Reshaping a helical minibinder against a DUF721 domain-containing protein

A phenylalanine stands on one helix of the target, with a glutamate next door and an arginine one turn away, so that a large nonpolar ring has charges of both signs for neighbors. The target is a DUF721 domain-containing protein from the Patescibacteria group, and the sequence shown may be just one domain of it. The binder is a helical miniprotein of 67 residues.

Target sequence: MSLEPIRRFLPRAIQTAGIAEQVTAARVLFEAKQSLVRLWGEEKAAYVEMVSFAEGTLKIASRAGAALQELKMQTVRFQNDVNRVLGGKVVKKILLVNK

Starting binder sequence: SVEENLRKTRKIADALIHAIEELEKEAKKSDGEEAEEIRREIEILRIVLAKVLKKAAKQAKELAENQ

In silico complex, binder last:
């Protein structure tokens, strides 16, 4: 299993510096937030935080249990949109955490 | 170990700074959707850079406190 960086857009300098995993994680978090904004609008999307991405798992947290419950009901739609933008099955699992 | 960790963290920051500078040059040479894609990548790299710089500052503080 590999958490491949988005290679066609990743500069060679990033790859040679050995930080591709960190850049990939940041891109996943950024694109996941944008995907949620498309699904919910900015106001609702602001209720959740994209916390981390590692080993195919995207961790999302919120104080609002209702927002987490709604996201749980829409997990497949959300995950598919994120992966569509990322160009492959990058996100394999979503972990929802109440903070 | 703290000194070595700080050195590694600084190398990562330097790589990010250089990558951002190269992408900024490419964005100026581009237009439309291509330029927008490059600026999005720059924004992602700046997010990573901010985190790396925070980590370096914390490591530098720990090093100074240890004598």
């Amino acid at each position: 299993m590999s958490l491949e960086p988005i290679r066609r857009f990743l500069p060679r300098a990033i790859q040679t510096a050995g930080i591709a995993e960190q850049v990939t994680a940041a891109r996943v978090l950024f694109e996941a937030k944008q995907s949620l904004v498309r699904l919910w609008g900015e106001e609702k999307a602001a209720y959740v935080e994209m916390v981390s991405f590692a080993e195919g798992t995207l961790k999302i947290a919120s104080r609002a249990g209702a927002a987490l419950q709604e996201l749980k009901m829409q997990t497949v739609r959300f995950q598919n949109d994120v992966n569509r933008v990322l160009g492959g099955k990058v996100v394999k699992k979503i972990l929802l955490v109440n903070k | 170990s703290v000194e070595e960790n700080l050195r590694k963290t600084r190398k990562i920051a330097d790589a990010l700074i250089h990558a951002i500078e190269e992408l900024e040059k490419e964005a100026k040479k581009s237009d439309g959707e291509e330029a927008e894609e490059i600026r999005r990548e720059i924004e992602i790299l700046r997010i990573v850079l901010a985190k790396v710089l925070k980590k370096a500052a914390k490591q530098a503080k720990e090093l100074a406190e240890n004598q």

All structures and binding outcomes here are computed, and none is measured. Each round mutates the running best and compares the variant with it. At the outset the running best is the starting design, which the predictions cannot place on the target with confidence.

Round 1 makes the mutation L23->V in the binder's first helix, and the predicted consequence for complex formation is a loss. Valine is shorter than leucine and less comfortable in a helix, either of which could matter. Neither design has a dependable placement on the target, however, so no contact explains the result. L23 stays.

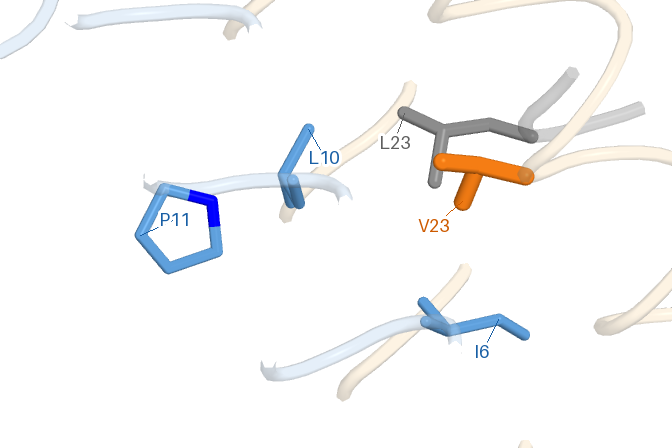
Binder mutation L23->V near target I6, L10 and P11, with the old side chain in gray, the new one in orange and target residues in blue. Only one of the repeated predictions is pictured each time, with dashes for its possible hydrogen bonds; the description keeps to bonds found in a majority of the models.

Round 2 pairs A15->S with L16->Y, both in the first helix, and the variant loses predicted affinity. Serine adds a hydroxyl to a small side chain, while tyrosine puts a broad ring where a compact aliphatic group was. The binding mode remains uncertain, and the loss cannot be assigned to either mutation. Both are dropped.

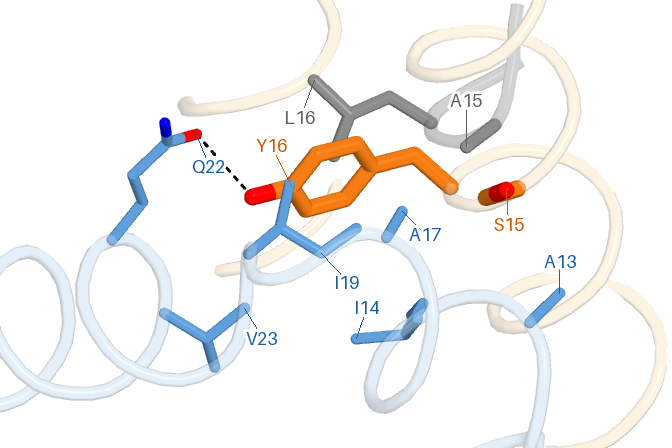
Binder mutations A15->S and L16->Y, with target residues including I14, I19, Q22 and V23.

Round 3 assesses I44->L in the binder's second helix, and the variant underperforms the running best in the prediction. These side chains are isomers, so the mutation moves a branch point while keeping size and nonpolar character. Shape may matter here, though there are no reliable contacts to confirm it. I44 is retained.

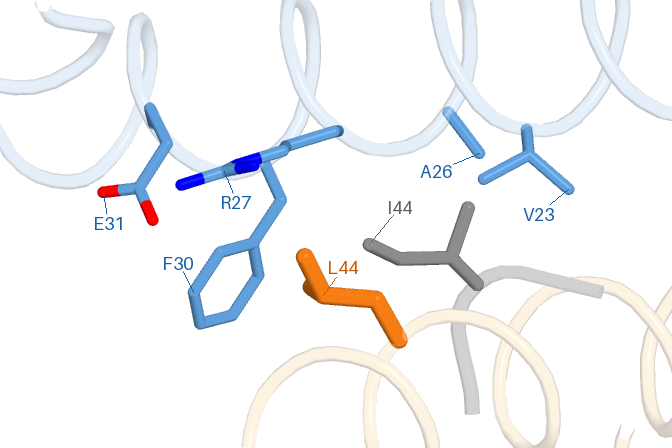
Binder mutation I44->L, with target V23, A26, R27, F30 and E31.

In round 4, E37->L in the second helix leaves predicted affinity flat. Trading a negative charge for a nonpolar side chain can pay when there is a matching surface to bury, but the binder still finds no definite position on the target. The starting design remains the running best.

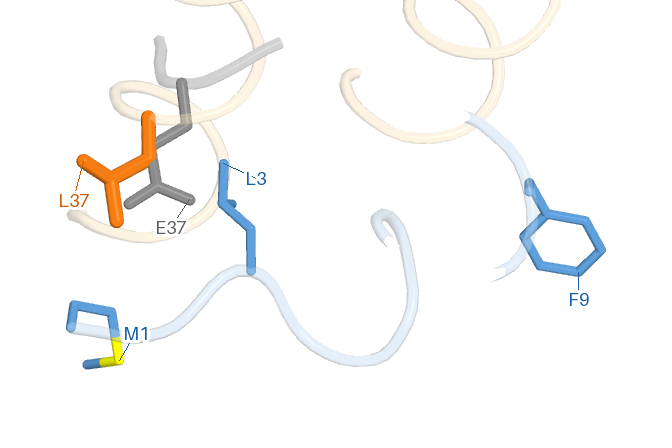
Binder mutation E37->L, with target M1, L3 and F9.

With L45->H and V52->T placed together in the second helix in round 5, the binder is predicted to hold the target more tightly. A credible complex now emerges, in which binder H45 rests against target I14 and V23, while binder T52 has no consistent partner. Histidine offers a flat face for packing and a polar edge that tolerates water, which may suit a partly buried position. Still, the mutations arrive together, and T52 could contribute indirectly, so neither earns the credit alone. Both enter the running best.

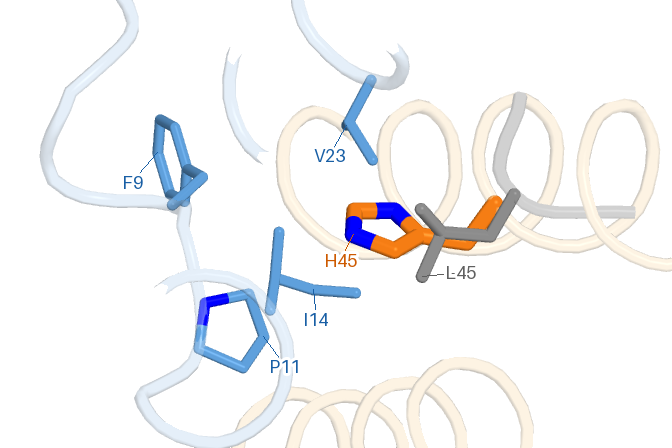
Binder mutation L45->H, with target F9, P11, I14 and V23.

Round 6 introduces K11->S in the first helix, which makes no appreciable difference to predicted complex formation. Neither the lysine nor the serine keeps up any contact with the target, so the length and charge of this side chain seem to matter little to the interface. The running best keeps K11.

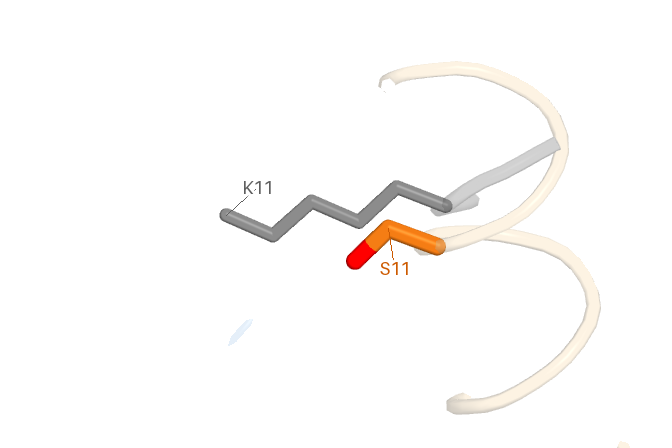
Binder mutation K11->S, with no target residue close enough to be drawn.

Round 7 tries L16->Y on its own, and the variant suffers a large loss of predicted affinity. In the running best, binder L16 nestles against target I14 and I19, two aliphatic loop residues that are natural partners for leucine. With tyrosine, the complex can no longer be modelled with confidence. The likely inference is that the rigid ring and its hydroxyl fit this nonpolar spot poorly, which also agrees with round 2. L16 stays.

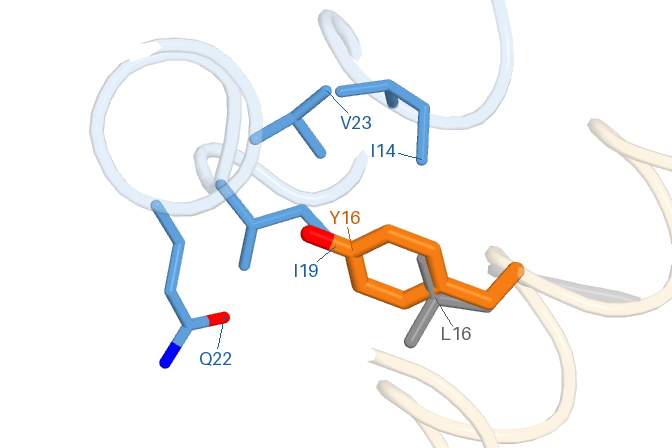
Binder mutation L16->Y, laid onto the earlier design's pose, with target I14, I19, Q22 and V23.

Round 8 assesses I44->E, and the computed result falls far below the running best. Binder I44 lies against target A26, R27 and F30, the last being the phenylalanine between the two charges. Glutamate might seem a good partner for the arginine, but the variant has no reliable binding mode. A carboxylate here would probably have to shed water against a largely nonpolar surface. Since leucine also lost in round 3, the position appears to favor both the greasiness and the particular shape of isoleucine, which is kept.

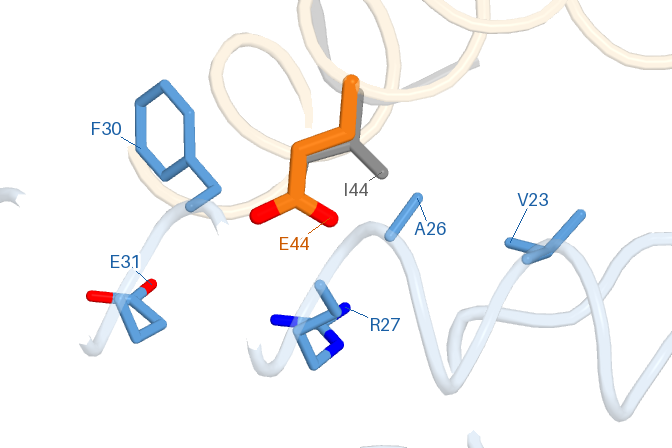
Binder mutation I44->E, laid onto the earlier design's pose, with target V23, A26, R27, F30 and E31.

In round 9, E22->D in the first helix sends predicted affinity down. Binder E22 only grazes target P11, R12 and A13, yet shortening it by one methylene leaves the binder's placement in doubt. Such light contacts hardly account for the loss. Aspartate keeps the charge but is a poorer helix former, so the cost may lie within the binder itself. The mutation is discarded.

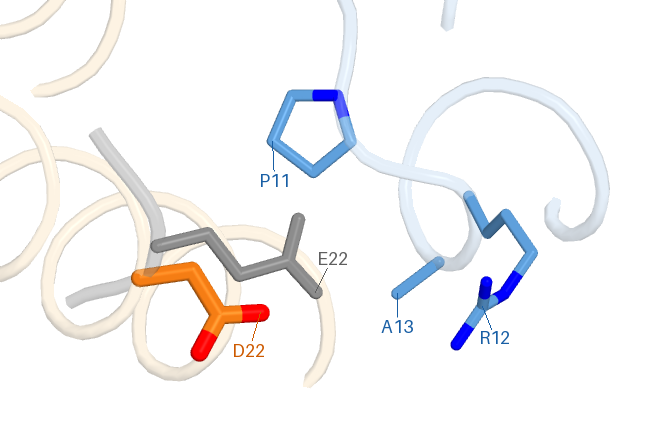
Binder mutation E22->D, with target P11, R12 and A13.

With R40->L in the second helix in round 10, the binder is expected to hold the target more loosely. Binder R40 does two jobs, leaning on the ring of target F30 and forming a salt bridge with target E31. Leucine could in principle cover the ring, but it cannot pair with the glutamate, and the modelled complex becomes uncertain. This suggests that the position needs a positive tip as well as a nonpolar stem. R40 is carried on.

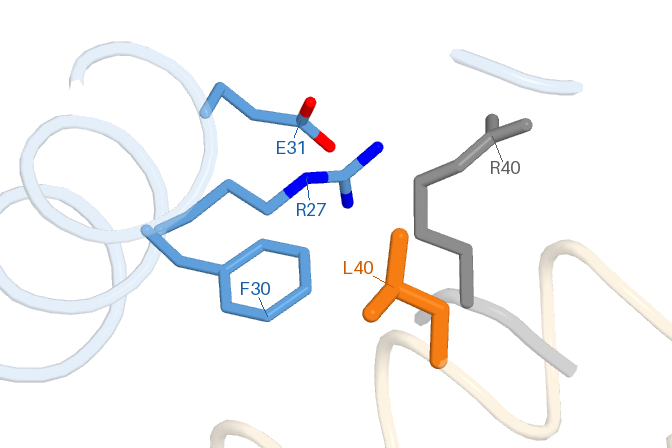
Binder mutation R40->L, with target R27, F30 and E31.

Round 11 combines E41->R and H45->F in the second helix, and the predicted consequence for complex formation is a large loss. Beforehand, binder E41 touches target F9 and forms a salt bridge with target R27, while binder H45 meets target I14 and V23. Afterward, no trustworthy arrangement remains. Arginine at position 41 would set like charges together, and phenylalanine at position 45 is bulkier than histidine and lacks its polar edge. Either could be responsible, and both are rejected.

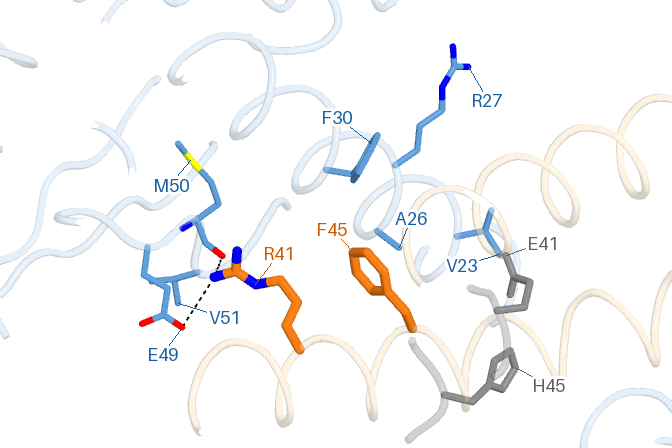
Binder mutations E41->R and H45->F, with target residues including V23, A26, R27 and F30.

Round 12 joins A19->Q in the first helix to I38->L in the second, and the variant loses a great deal of predicted affinity. In the running best, binder A19 fits against target P11 and I14, and binder I38 against target F9. The variant cannot be positioned with any assurance. A long polar glutamine may crowd the target's nonpolar loop, or leucine may meet the F9 ring less snugly than isoleucine does. The round does not separate these possibilities, and neither mutation is kept.

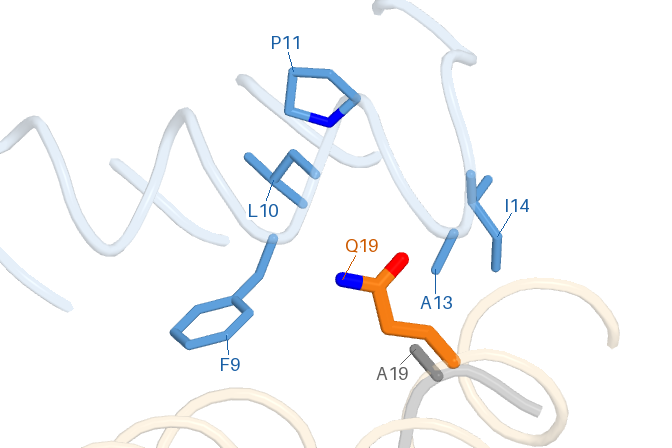
Binder mutation A19->Q, with target F9, L10, P11, A13 and I14.

Round 13 assesses R40->K, and the binder outperforms the running best in the prediction. Lysine does what arginine did, lying on target F30 and making the salt bridge to target E31. Alongside the leucine result, this supports the value of a positive charge on a long aliphatic stem. Because the partners are unchanged, the contacts do not say why lysine is preferred, although its slimmer tip may be easier to accommodate. K40 joins the running best.

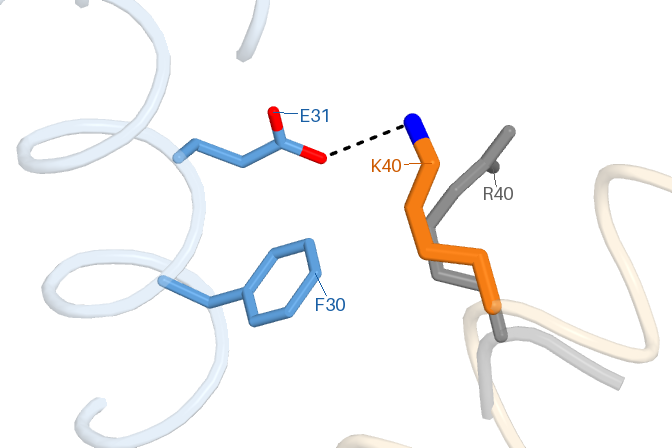
Binder mutation R40->K, with target F30 and E31.

In round 14, V48->A in the second helix sends predicted affinity sharply up. Binder V48 only brushes target Q22, V23 and A26, whereas the smaller alanine settles against Q22. The effect spreads along the interface. Binder I12 shifts from target I19 to Q22, binder I47 gains contact with target A26, and binder K51 reaches target L29. A reasonable reading is that valine acts as a spacer, and that trimming it lets the binder seat more closely on the target helix. Alanine's strong preference for helices may also help. A48 is carried forward.

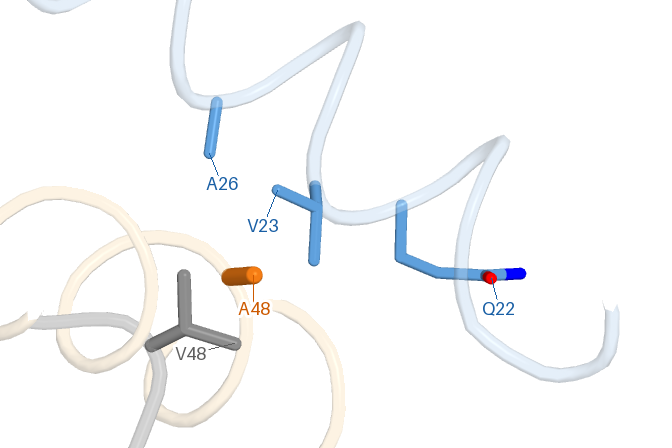
Binder mutation V48->A, with target Q22, V23 and A26.

With E22->M in place in round 15, the binder is predicted to hold the target much as before. Binder E22 by now rests on target I14, and methionine gives up that contact without finding another lasting one. Neither the contact nor the charge seems essential. Methionine and glutamate are both comfortable in helices, so this result and the aspartate loss together fit a preference for a good helix former. The running best keeps E22.

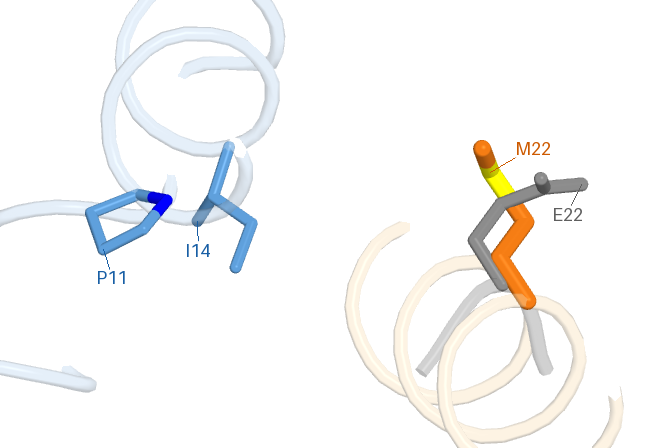
Binder mutation E22->M, with target P11 and I14.

Round 16 makes A19->V, with no clear difference in predicted complex formation. Binder A19 now only skims target I14 and I19. Valine packs against target L10 and I19, and binder E26 picks up a contact with target F9. The extra packing brings no net benefit, perhaps because valine is less at home in a helix. There is apparently room for a modest nonpolar side chain, which leaves the role of glutamine in round 12 unresolved. A19 stays.

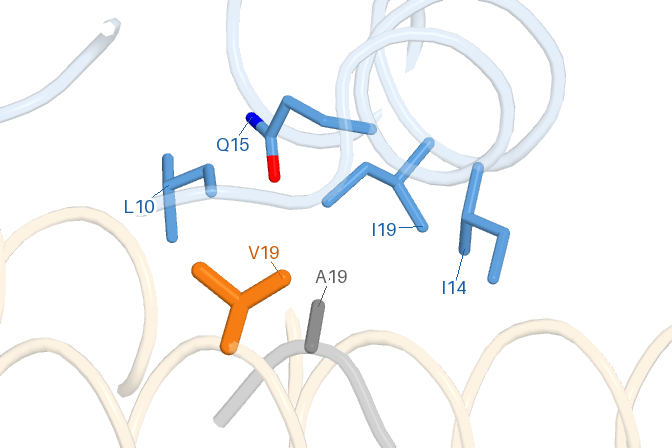
Binder mutation A19->V, with target L10, I14, Q15 and I19.

The best design overall is the one from round 14, carrying R40->K, L45->H, V48->A and V52->T. Its predicted binding is far better than that of the starting design, and its interface is modelled with confidence.

Final binder sequence: SVEENLRKTRKIADALIHAIEELEKEAKKSDGEEAEEIRKEIEIHRIALAKTLKKAAKQAKELAENQ

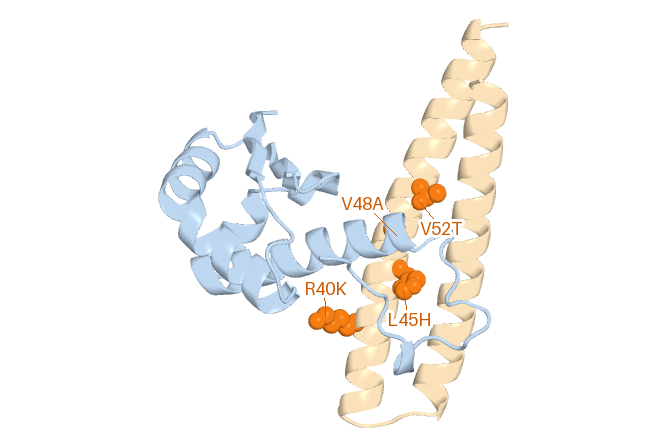
The whole final complex, with the target in pale blue, the binder in pale orange and the side chains that differ from the start as orange spheres.

For this target, the predictions favor a binder helix lying close along the surface from Q22 to E31. Target F30 is covered by binder I44 and I47 together with K40 and E43, and position 44 does best with isoleucine. The flanking charges are met by their opposites, with binder K40 pairing with target E31 and binder E41 with target R27. Farther along, a small side chain is favored at position 48, facing target Q22. Binder H45, tested only in paired mutations, sits on target V23, and binder K51 lies on target L29 while hydrogen bonding to the backbone of target V51.

The rest of the modelled interface rests largely on aliphatic side chains, with binder I12 on target Q22, binder L16 on target I19, binder L23 on target L10, and binder I38, joined by E34, on target F9. Binder positions 11, 19 and 22 tolerate some change. The predictions argue against tyrosine at 16, aspartate at 22, valine at 23, loss of the positive charge at 40, glutamate or leucine at 44, and the extra bulk of valine at 48.